A nanobody against Faecalibacterium prausnitzii lysozyme, swap by swap

The starting design is a 121-residue nanobody set against a helix of lysozyme from Faecalibacterium prausnitzii. Nothing here has been measured: the structures and all effects on binding are computed predictions.

Target: MSSLLDLANSEFEYEGQASYDRKQNLLQQLRLLTSTRKGSVPLDRDLGLDFSFVDRPIGVVRSLYAAQITEAISKYIPSLKIVEIKWSGGADGHFYPRVVVSDAG

Starting nanobody: QVQLVESGGGSVQAGGSLRLSCAASGVTSNILLMGWFRQAPGKQREFVAAIIIGTPLTYYADSVKGRFTITRDNAKNTMYLQMDSLKPEDTAVYYCNAYRRDGPGNYRFYWGQGTQVTVSS

In silico complex, binder last:
Amino acid sequence: MSSLLDLANSEFEYEGQASYDRKQNLLQQLRLLTSTRKGSVPLDRDLGLDFSFVDRPIGVVRSLYAAQITEAISKYIPSLKIVEIKWSGGADGHFYPRVVVSDAG
Amino acid sequence: QVQLVESGGGSVQAGGSLRLSCAASGVTSNILLMGWFRQAPGKQREFVAAIIIGTPLTYYADSVKGRFTITRDNAKNTMYLQMDSLKPEDTAVYYCNAYRRDGPGNYRFYWGQGTQVTVSS
């Protein structure tokens, strides 16, 4: 059955030694990326994610989400890299990714 | 613009192993993911495995998890699928694919021609 991917509910974990203020800034940038659909920002049409694939089988959805967010972080938050994406299903049947990031070095 | 060439298919007895290869050429920048799909006669094409370029992330269909391993040789733009503990139900044409950003908001799948894998009991 198709997955229910909720872009606004992507969770983020940061593995690094950043000040409180820098961590909050990084988390805000990550939330912007995952809550913005590509093409919806008039001044930057490339900002955000394209999730037109959400109706595909779950293996495809997970891999395409991972590819999209990897590209977006590389372009818009290049100080970070993805370490891991954990996937959990909630009791409501929704599918929520938890993205673990670290400093790109 | 991206060309994908599979190799390594063949016939093997159940319980055996095969290693598929997929070489990517042409305009290979902005490939986000490489993966494998398969199609058995009379069935729809199904996802097998994928690797996310530039990350350690890999994904597998439940039916192959623990038996198949996807890897990539960054230096050669070549992806591999190691298939162990093969079963007759793994018999299919296996297609290499690449998911590439061709431009802003323009994402496209590219496909190879396929390689036959036959597992006999």

Numbering runs sequentially along each chain, without an antibody scheme. The helix spans roughly target Gly59 to Glu71. Binder framework residues Phe37 and Phe47 cover its Val60 end, while Leu32 and Leu33 of CDR1 and Ile52, Thr55 and Tyr59 of CDR2 lie along it. On one flank, binder Leu57 reaches a target strand. On the other, CDR3 meets target Leu64, Gln68 and a charged patch including Lys38, Asp46 and Glu71. Each trial alters the best design so far, called the parent.

1. G105H leaves predicted binding essentially unchanged. Binder Gly105, in CDR3, only grazes target Lys38 and Asp46, whereas histidine rests against Lys38 and Arg45. There is evidently room for a side chain, but covering these flexible, charged residues seems to earn little. The parent stays.

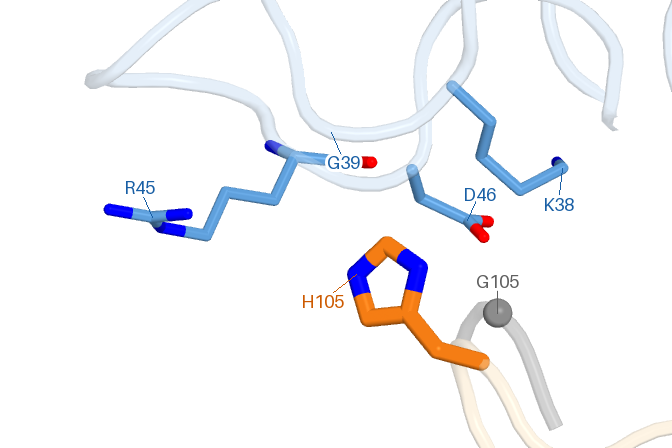
G105H with target Lys38, Gly39, Arg45 and Asp46; in the close-ups the old side chain is gray, the new one orange and target residues blue. In every panel, a dashed line is a polar contact in that particular model; the discussion ignores those that don't recur across predictions.

2. T55V makes no real difference to predicted binding. Valine has threonine's shape, with a methyl replacing the hydroxyl, and this CDR2 residue touches target Thr70 either way. The hydroxyl looks dispensable, but the swap is not kept.

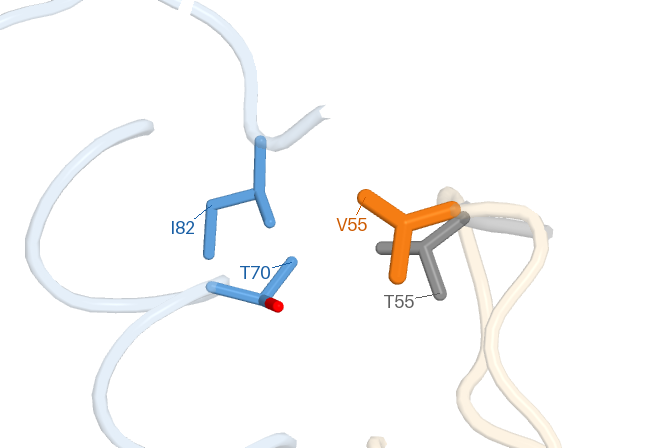
T55V with target Thr70 and Ile82.

3. Y99H + Y107E gives a far poorer predicted binder and is dropped. In the parent's CDR3, Tyr99 lies against target Leu64 and hydrogen-bonds to Gln68, while Tyr107 hydrogen-bonds to target Lys38 and Glu71. The variant cannot be placed reliably, so its contacts are unknown. Lost hydrophobic surface or a new carboxylate near target Glu71 could be responsible.

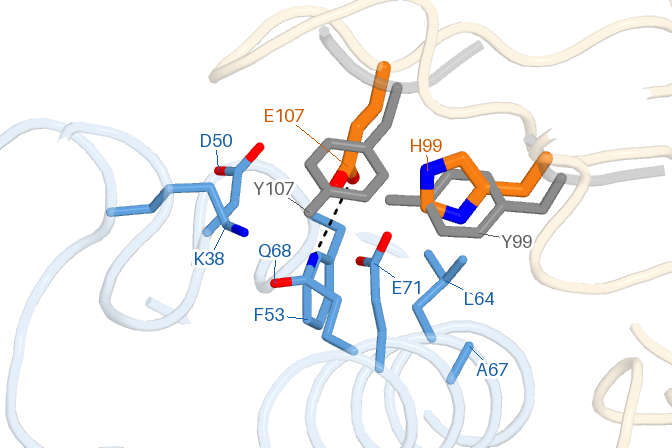
Y99H + Y107E with target Lys38, Leu64, Gln68 and Glu71.

4. With R101Y, predicted binding stays about level. Binder Arg101, in CDR3, forms salt bridges with target Asp46 and Glu71 but sits near the positive Lys75. Tyrosine lies against target Lys38, Asp46 and Glu71 and hydrogen-bonds to Asp46, while binder Tyr107 loses its hydrogen bonds. Gains and losses may cancel, and arginine stays.

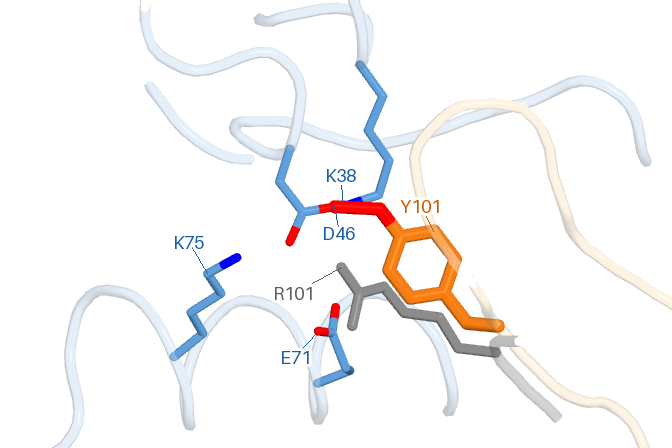
R101Y with target Lys38, Asp46, Glu71 and Lys75.

5. A50L + I52L is predicted to weaken binding sharply. In the parent's CDR2, Ala50 just brushes target Ser63, and Ile52 fits against target Ser63, Ala66, Ala67 and Thr70. No dependable complex emerges for the variant. Such small target side chains let the helix come close, so extra bulk or altered branching plausibly spoils the fit. Neither swap is kept.

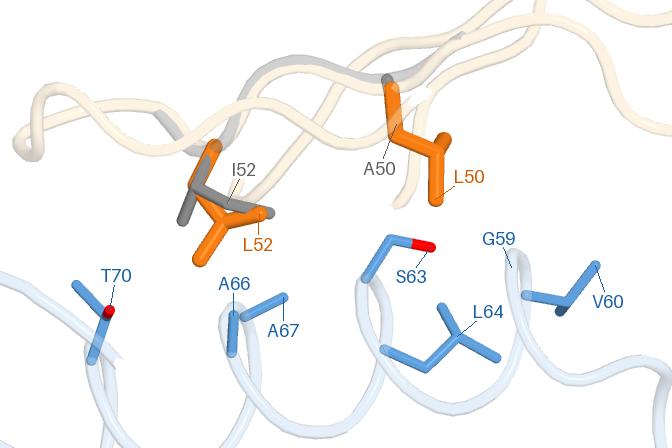
A50L + I52L, laid onto the parent's pose, with target Ser63, Ala66, Ala67 and Thr70.

6. G105N + Y107M has no appreciable effect on predicted binding. Binder Asn105 only skims target Lys38, and Met107 finds no lasting partner, giving up the tyrosine's hydrogen bonds to target Lys38 and Glu71. Those bonds appear to be worth little, perhaps because water serves exposed charges equally well. The parent is retained.

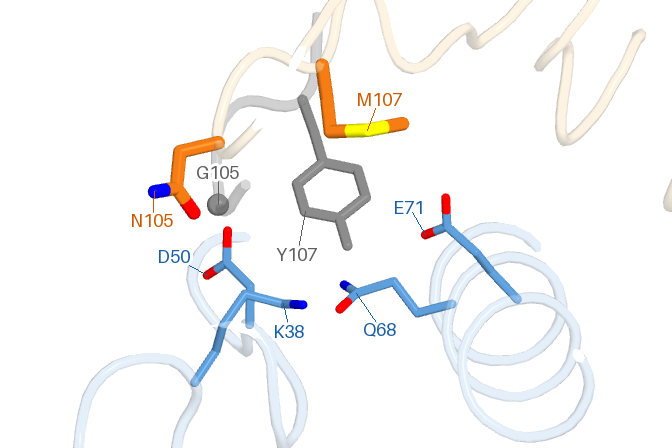
G105N + Y107M with target Lys38, Asp50, Gln68 and Glu71.

7. After T55Y + L57V, predicted binding is greatly reduced. The parent's Thr55 touches target Thr70, and its Leu57 reaches strand residues Glu84 and Ile85; the variant has no trustworthy pose. Tyrosine may be too large, or valine too short to reach the target strand, and this trial cannot separate the two. Both are discarded.

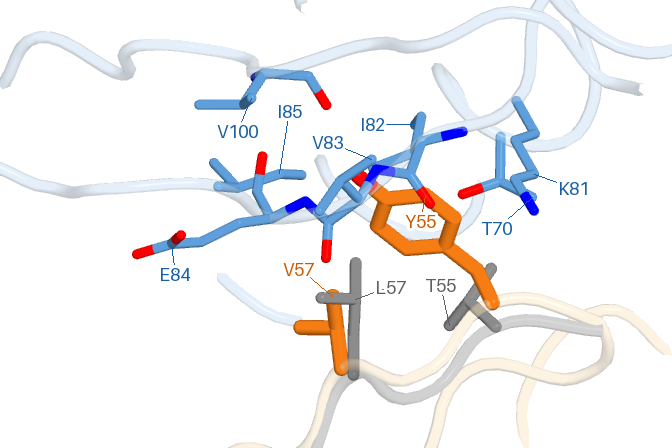
T55Y + L57V, laid onto the parent's pose, with target Thr70, Ile82, Glu84 and Ile85.

8. F109H improves predicted binding. Like phenylalanine, histidine at this CDR3 position sits against target Leu64, but it also hydrogen-bonds to target Arg56, and binder Tyr99 picks up target Ala67. A ring that keeps the packing while offering a polar atom seems to suit this border between nonpolar and charged surface. This becomes the parent.

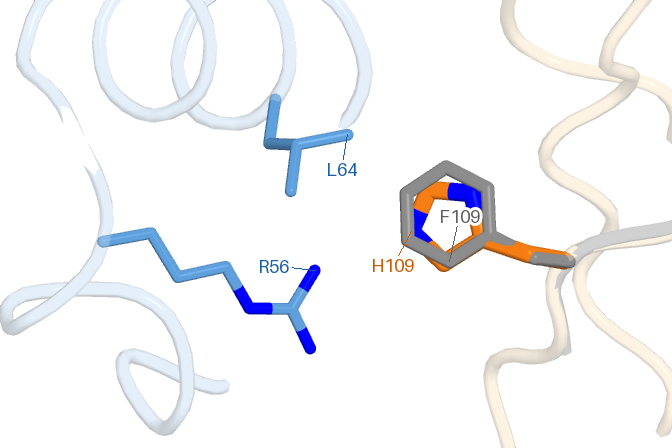
F109H with target Arg56 and Leu64.

9. L57V + R101Y yields a much poorer predicted binder and is set aside. The parent's Leu57 contact with the target strand and its Arg101 salt bridges are both at stake, and the variant cannot be positioned with confidence. R101Y alone was neutral on the earlier parent, while L57V also figured in trial 7. Suspicion therefore falls on the shorter valine, though it is never tested alone.

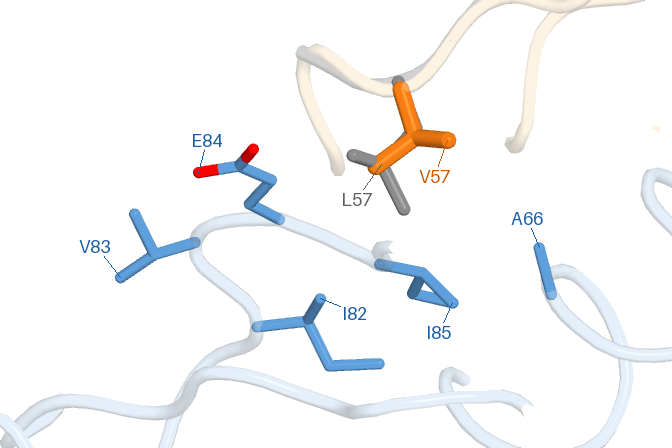
L57V, laid onto the parent's pose, with target Ala66, Ile82, Glu84 and Ile85.

10. Predicted binding hardly moves with I52V + T55V. Binder Val52 keeps target Ala66 and Thr70 but loses Ser63 and Ala67, while Val55 still meets target Thr70. Binder Leu33 gains target Leu64, which may partly compensate. A smaller beta-branched residue seems tolerable at 52, but the parent stands.

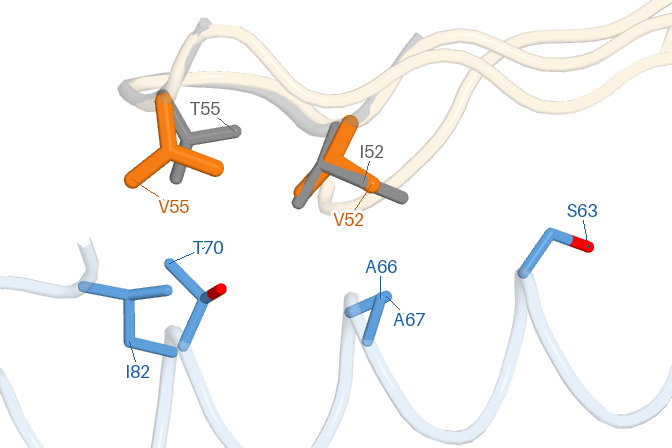
I52V + T55V with target Ser63, Ala66, Ala67 and Thr70.

11. L57I leaves predicted binding much as it was. Isoleucine touches target Glu84 and Ile85 just as leucine does, and binder Tyr59 gains a hydrogen bond to target Trp87. Set beside the valine variants, this suggests that reach matters more than branching here. Leucine remains.

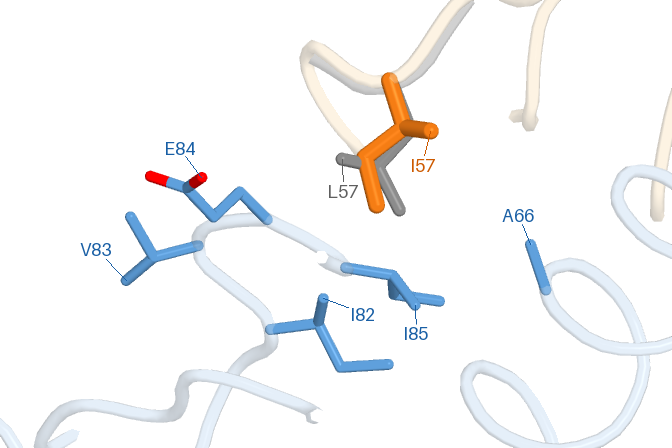
L57I with target Ile82, Glu84 and Ile85.

12. T55A + Y59F is predicted to strengthen binding and becomes the parent. Binder Ala55 still touches target Thr70, and Phe59 keeps the tyrosine's contacts with target Arg62, Ser63 and Ala66. Binder Ile52 loses target Ser63, so the contacts do not explain the gain. Both swaps remove a hydroxyl, which could make burial cheaper, although doing so with T55V brought no benefit. Neither can be credited alone.

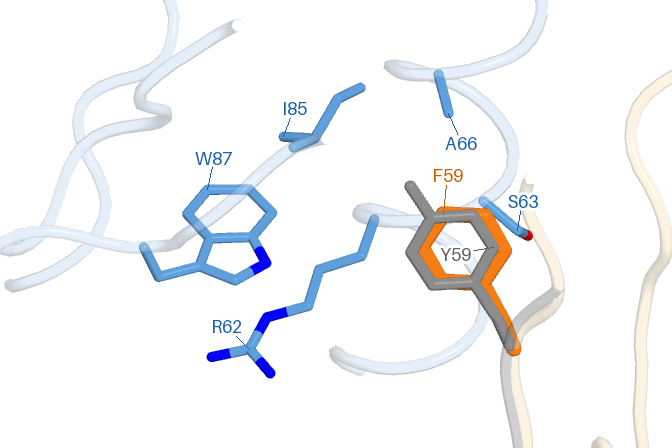
Y59F with target Arg62, Ser63, Ala66 and Trp87.

13. A50I + G105P reduces predicted binding. Binder Ile50 and Pro105 make fuller contact than their predecessors, with target Ser63 and Lys38 respectively, but binder His109 leaves target Leu64 and Tyr99 leaves target Ala67. Bulk at 50 may shift the nanobody on the helix, in keeping with trial 5, or proline may constrain CDR3. The pair is not kept.

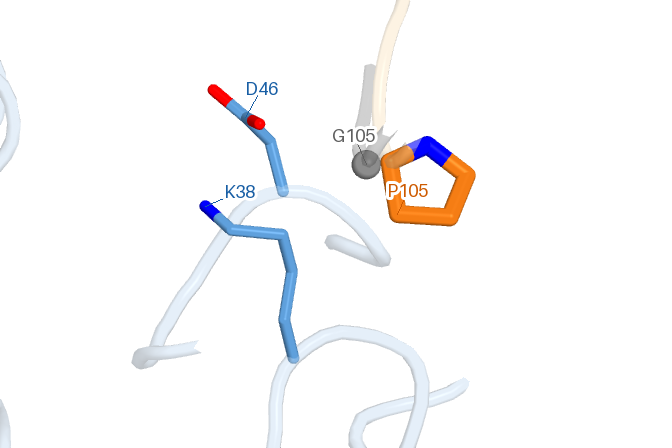
G105P with target Lys38 and Asp46.

14. P104A + Y107I makes a better predicted binder, which takes over as parent. Binder Pro104 only grazed target Asp46, and alanine has no consistent partner. Ile107 gives up the hydrogen bonds to target Lys38 and Glu71 and settles against Leu64 and Gln68. Binder Leu33 also reaches target Leu64, while Tyr99 loses its hydrogen bond to target Gln68. Better hydrophobic cover of Leu64 is a plausible reason, but removing the proline may also help the loop.

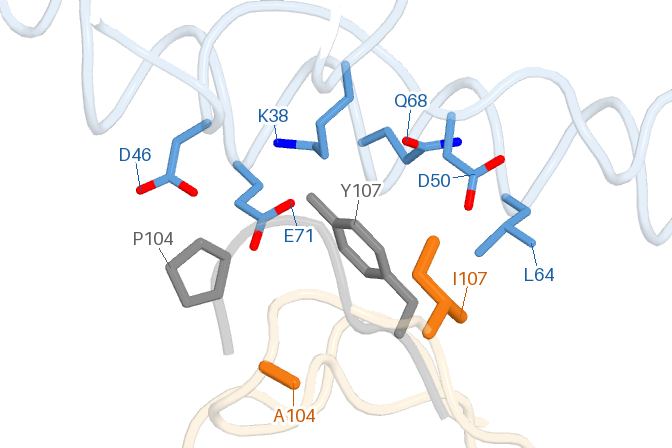
P104A + Y107I with target Lys38, Asp46, Leu64, Gln68 and Glu71.

15. G54S + L57I is predicted to weaken binding, so the parent stays. Binder Ser54, like the glycine, only brushes target Thr70. Ile57 keeps target Ile82 but loses Glu84 and Ile85, and binder Ala55 comes off target Thr70. Since L57I alone was neutral earlier, the serine may be distorting CDR2, though the changed parent leaves this uncertain.

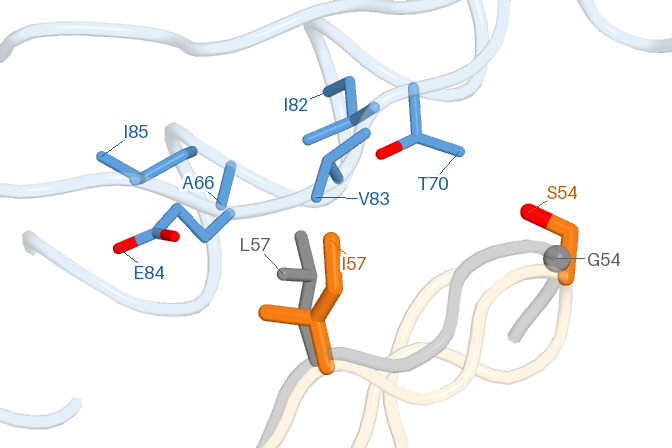
G54S + L57I with target Thr70, Ile82, Glu84 and Ile85.

16. Y99F + G105E leaves predicted binding effectively unchanged. Binder Phe99 keeps target Leu64 and adds Val60. Glu105 leans on target Lys38 and forms a salt bridge with Arg45, where glycine had no stable contact. An exposed ion pair may do little more than repay the water it displaces. Neither swap is carried forward.

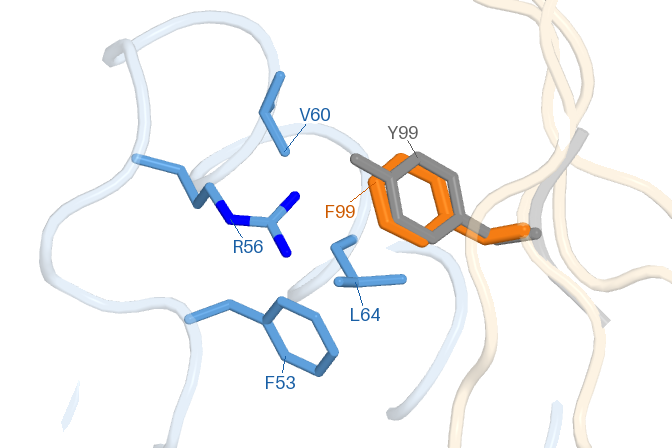
Y99F with target Phe53, Arg56, Val60 and Leu64.

17. With L33P, predicted binding is reduced. Proline meets the same target residues as leucine, Ser63, Leu64 and Ala67, but its neighbors shift. Binder Ile31 moves onto the helix, while binder Leu32 loses target Glu71 and binder Ile52 loses target Thr70. Proline's constrained backbone probably reshapes CDR1, and the swap is dropped.

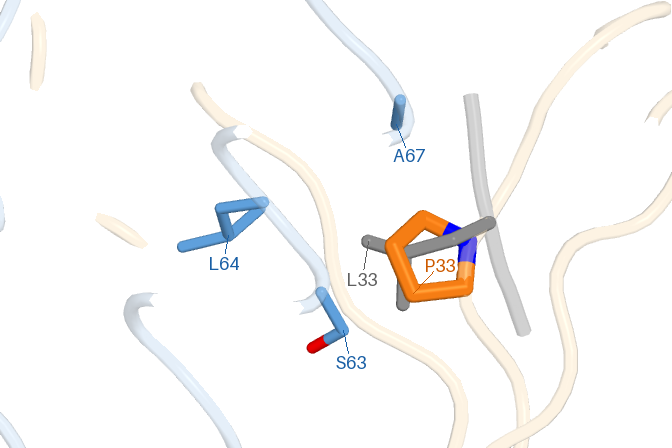
L33P with target Ser63, Leu64 and Ala67.

The best design is the one from trial 14, carrying T55A + Y59F + P104A + Y107I + F109H. It is a far better predicted binder than the start, although its interface is modelled with only moderate confidence.

Final nanobody: QVQLVESGGGSVQAGGSLRLSCAASGVTSNILLMGWFRQAPGKQREFVAAIIIGAPLTFYADSVKGRFTITRDNAKNTMYLQMDSLKPEDTAVYYCNAYRRDGAGNIRHYWGQGTQVTVSS

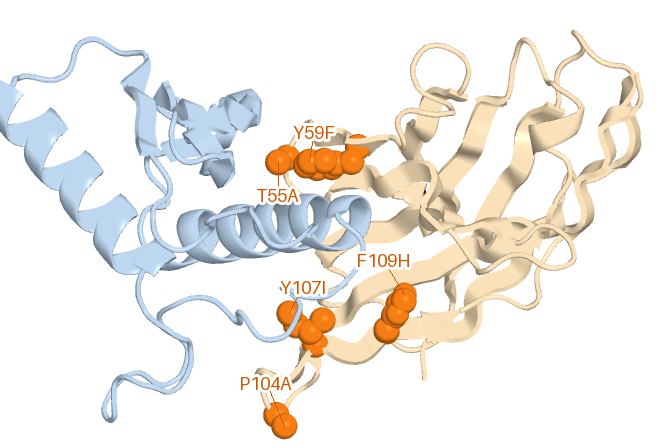
The final complex, with the target pale blue, the binder pale orange and side chains that differ from the start as orange spheres.

The predictions favor a close, largely nonpolar fit along the target helix. Binder Phe37 and Phe47, never varied, cover its start. Leu33 and a beta-branched residue at 52 fill its middle, with phenylalanine at 59 beside target Arg62 and Trp87 and a small residue at 55 against target Thr70. Position 57 seems to need leucine's reach toward the target strand. Target Leu64 is best served by an aromatic ring at binder 99 and isoleucine at 107. Histidine is favored at 109, although its contacts are not evident in the final model.

The charged patch looks less demanding: binder Arg101 pairs with target Glu71, but extra contacts from position 105 bring no predicted gain. The predictions argue against proline at binder 33 and, less directly because the swaps came in pairs, against bulk at 50, serine at 54, valine at 57, and histidine at 99 together with glutamate at 107.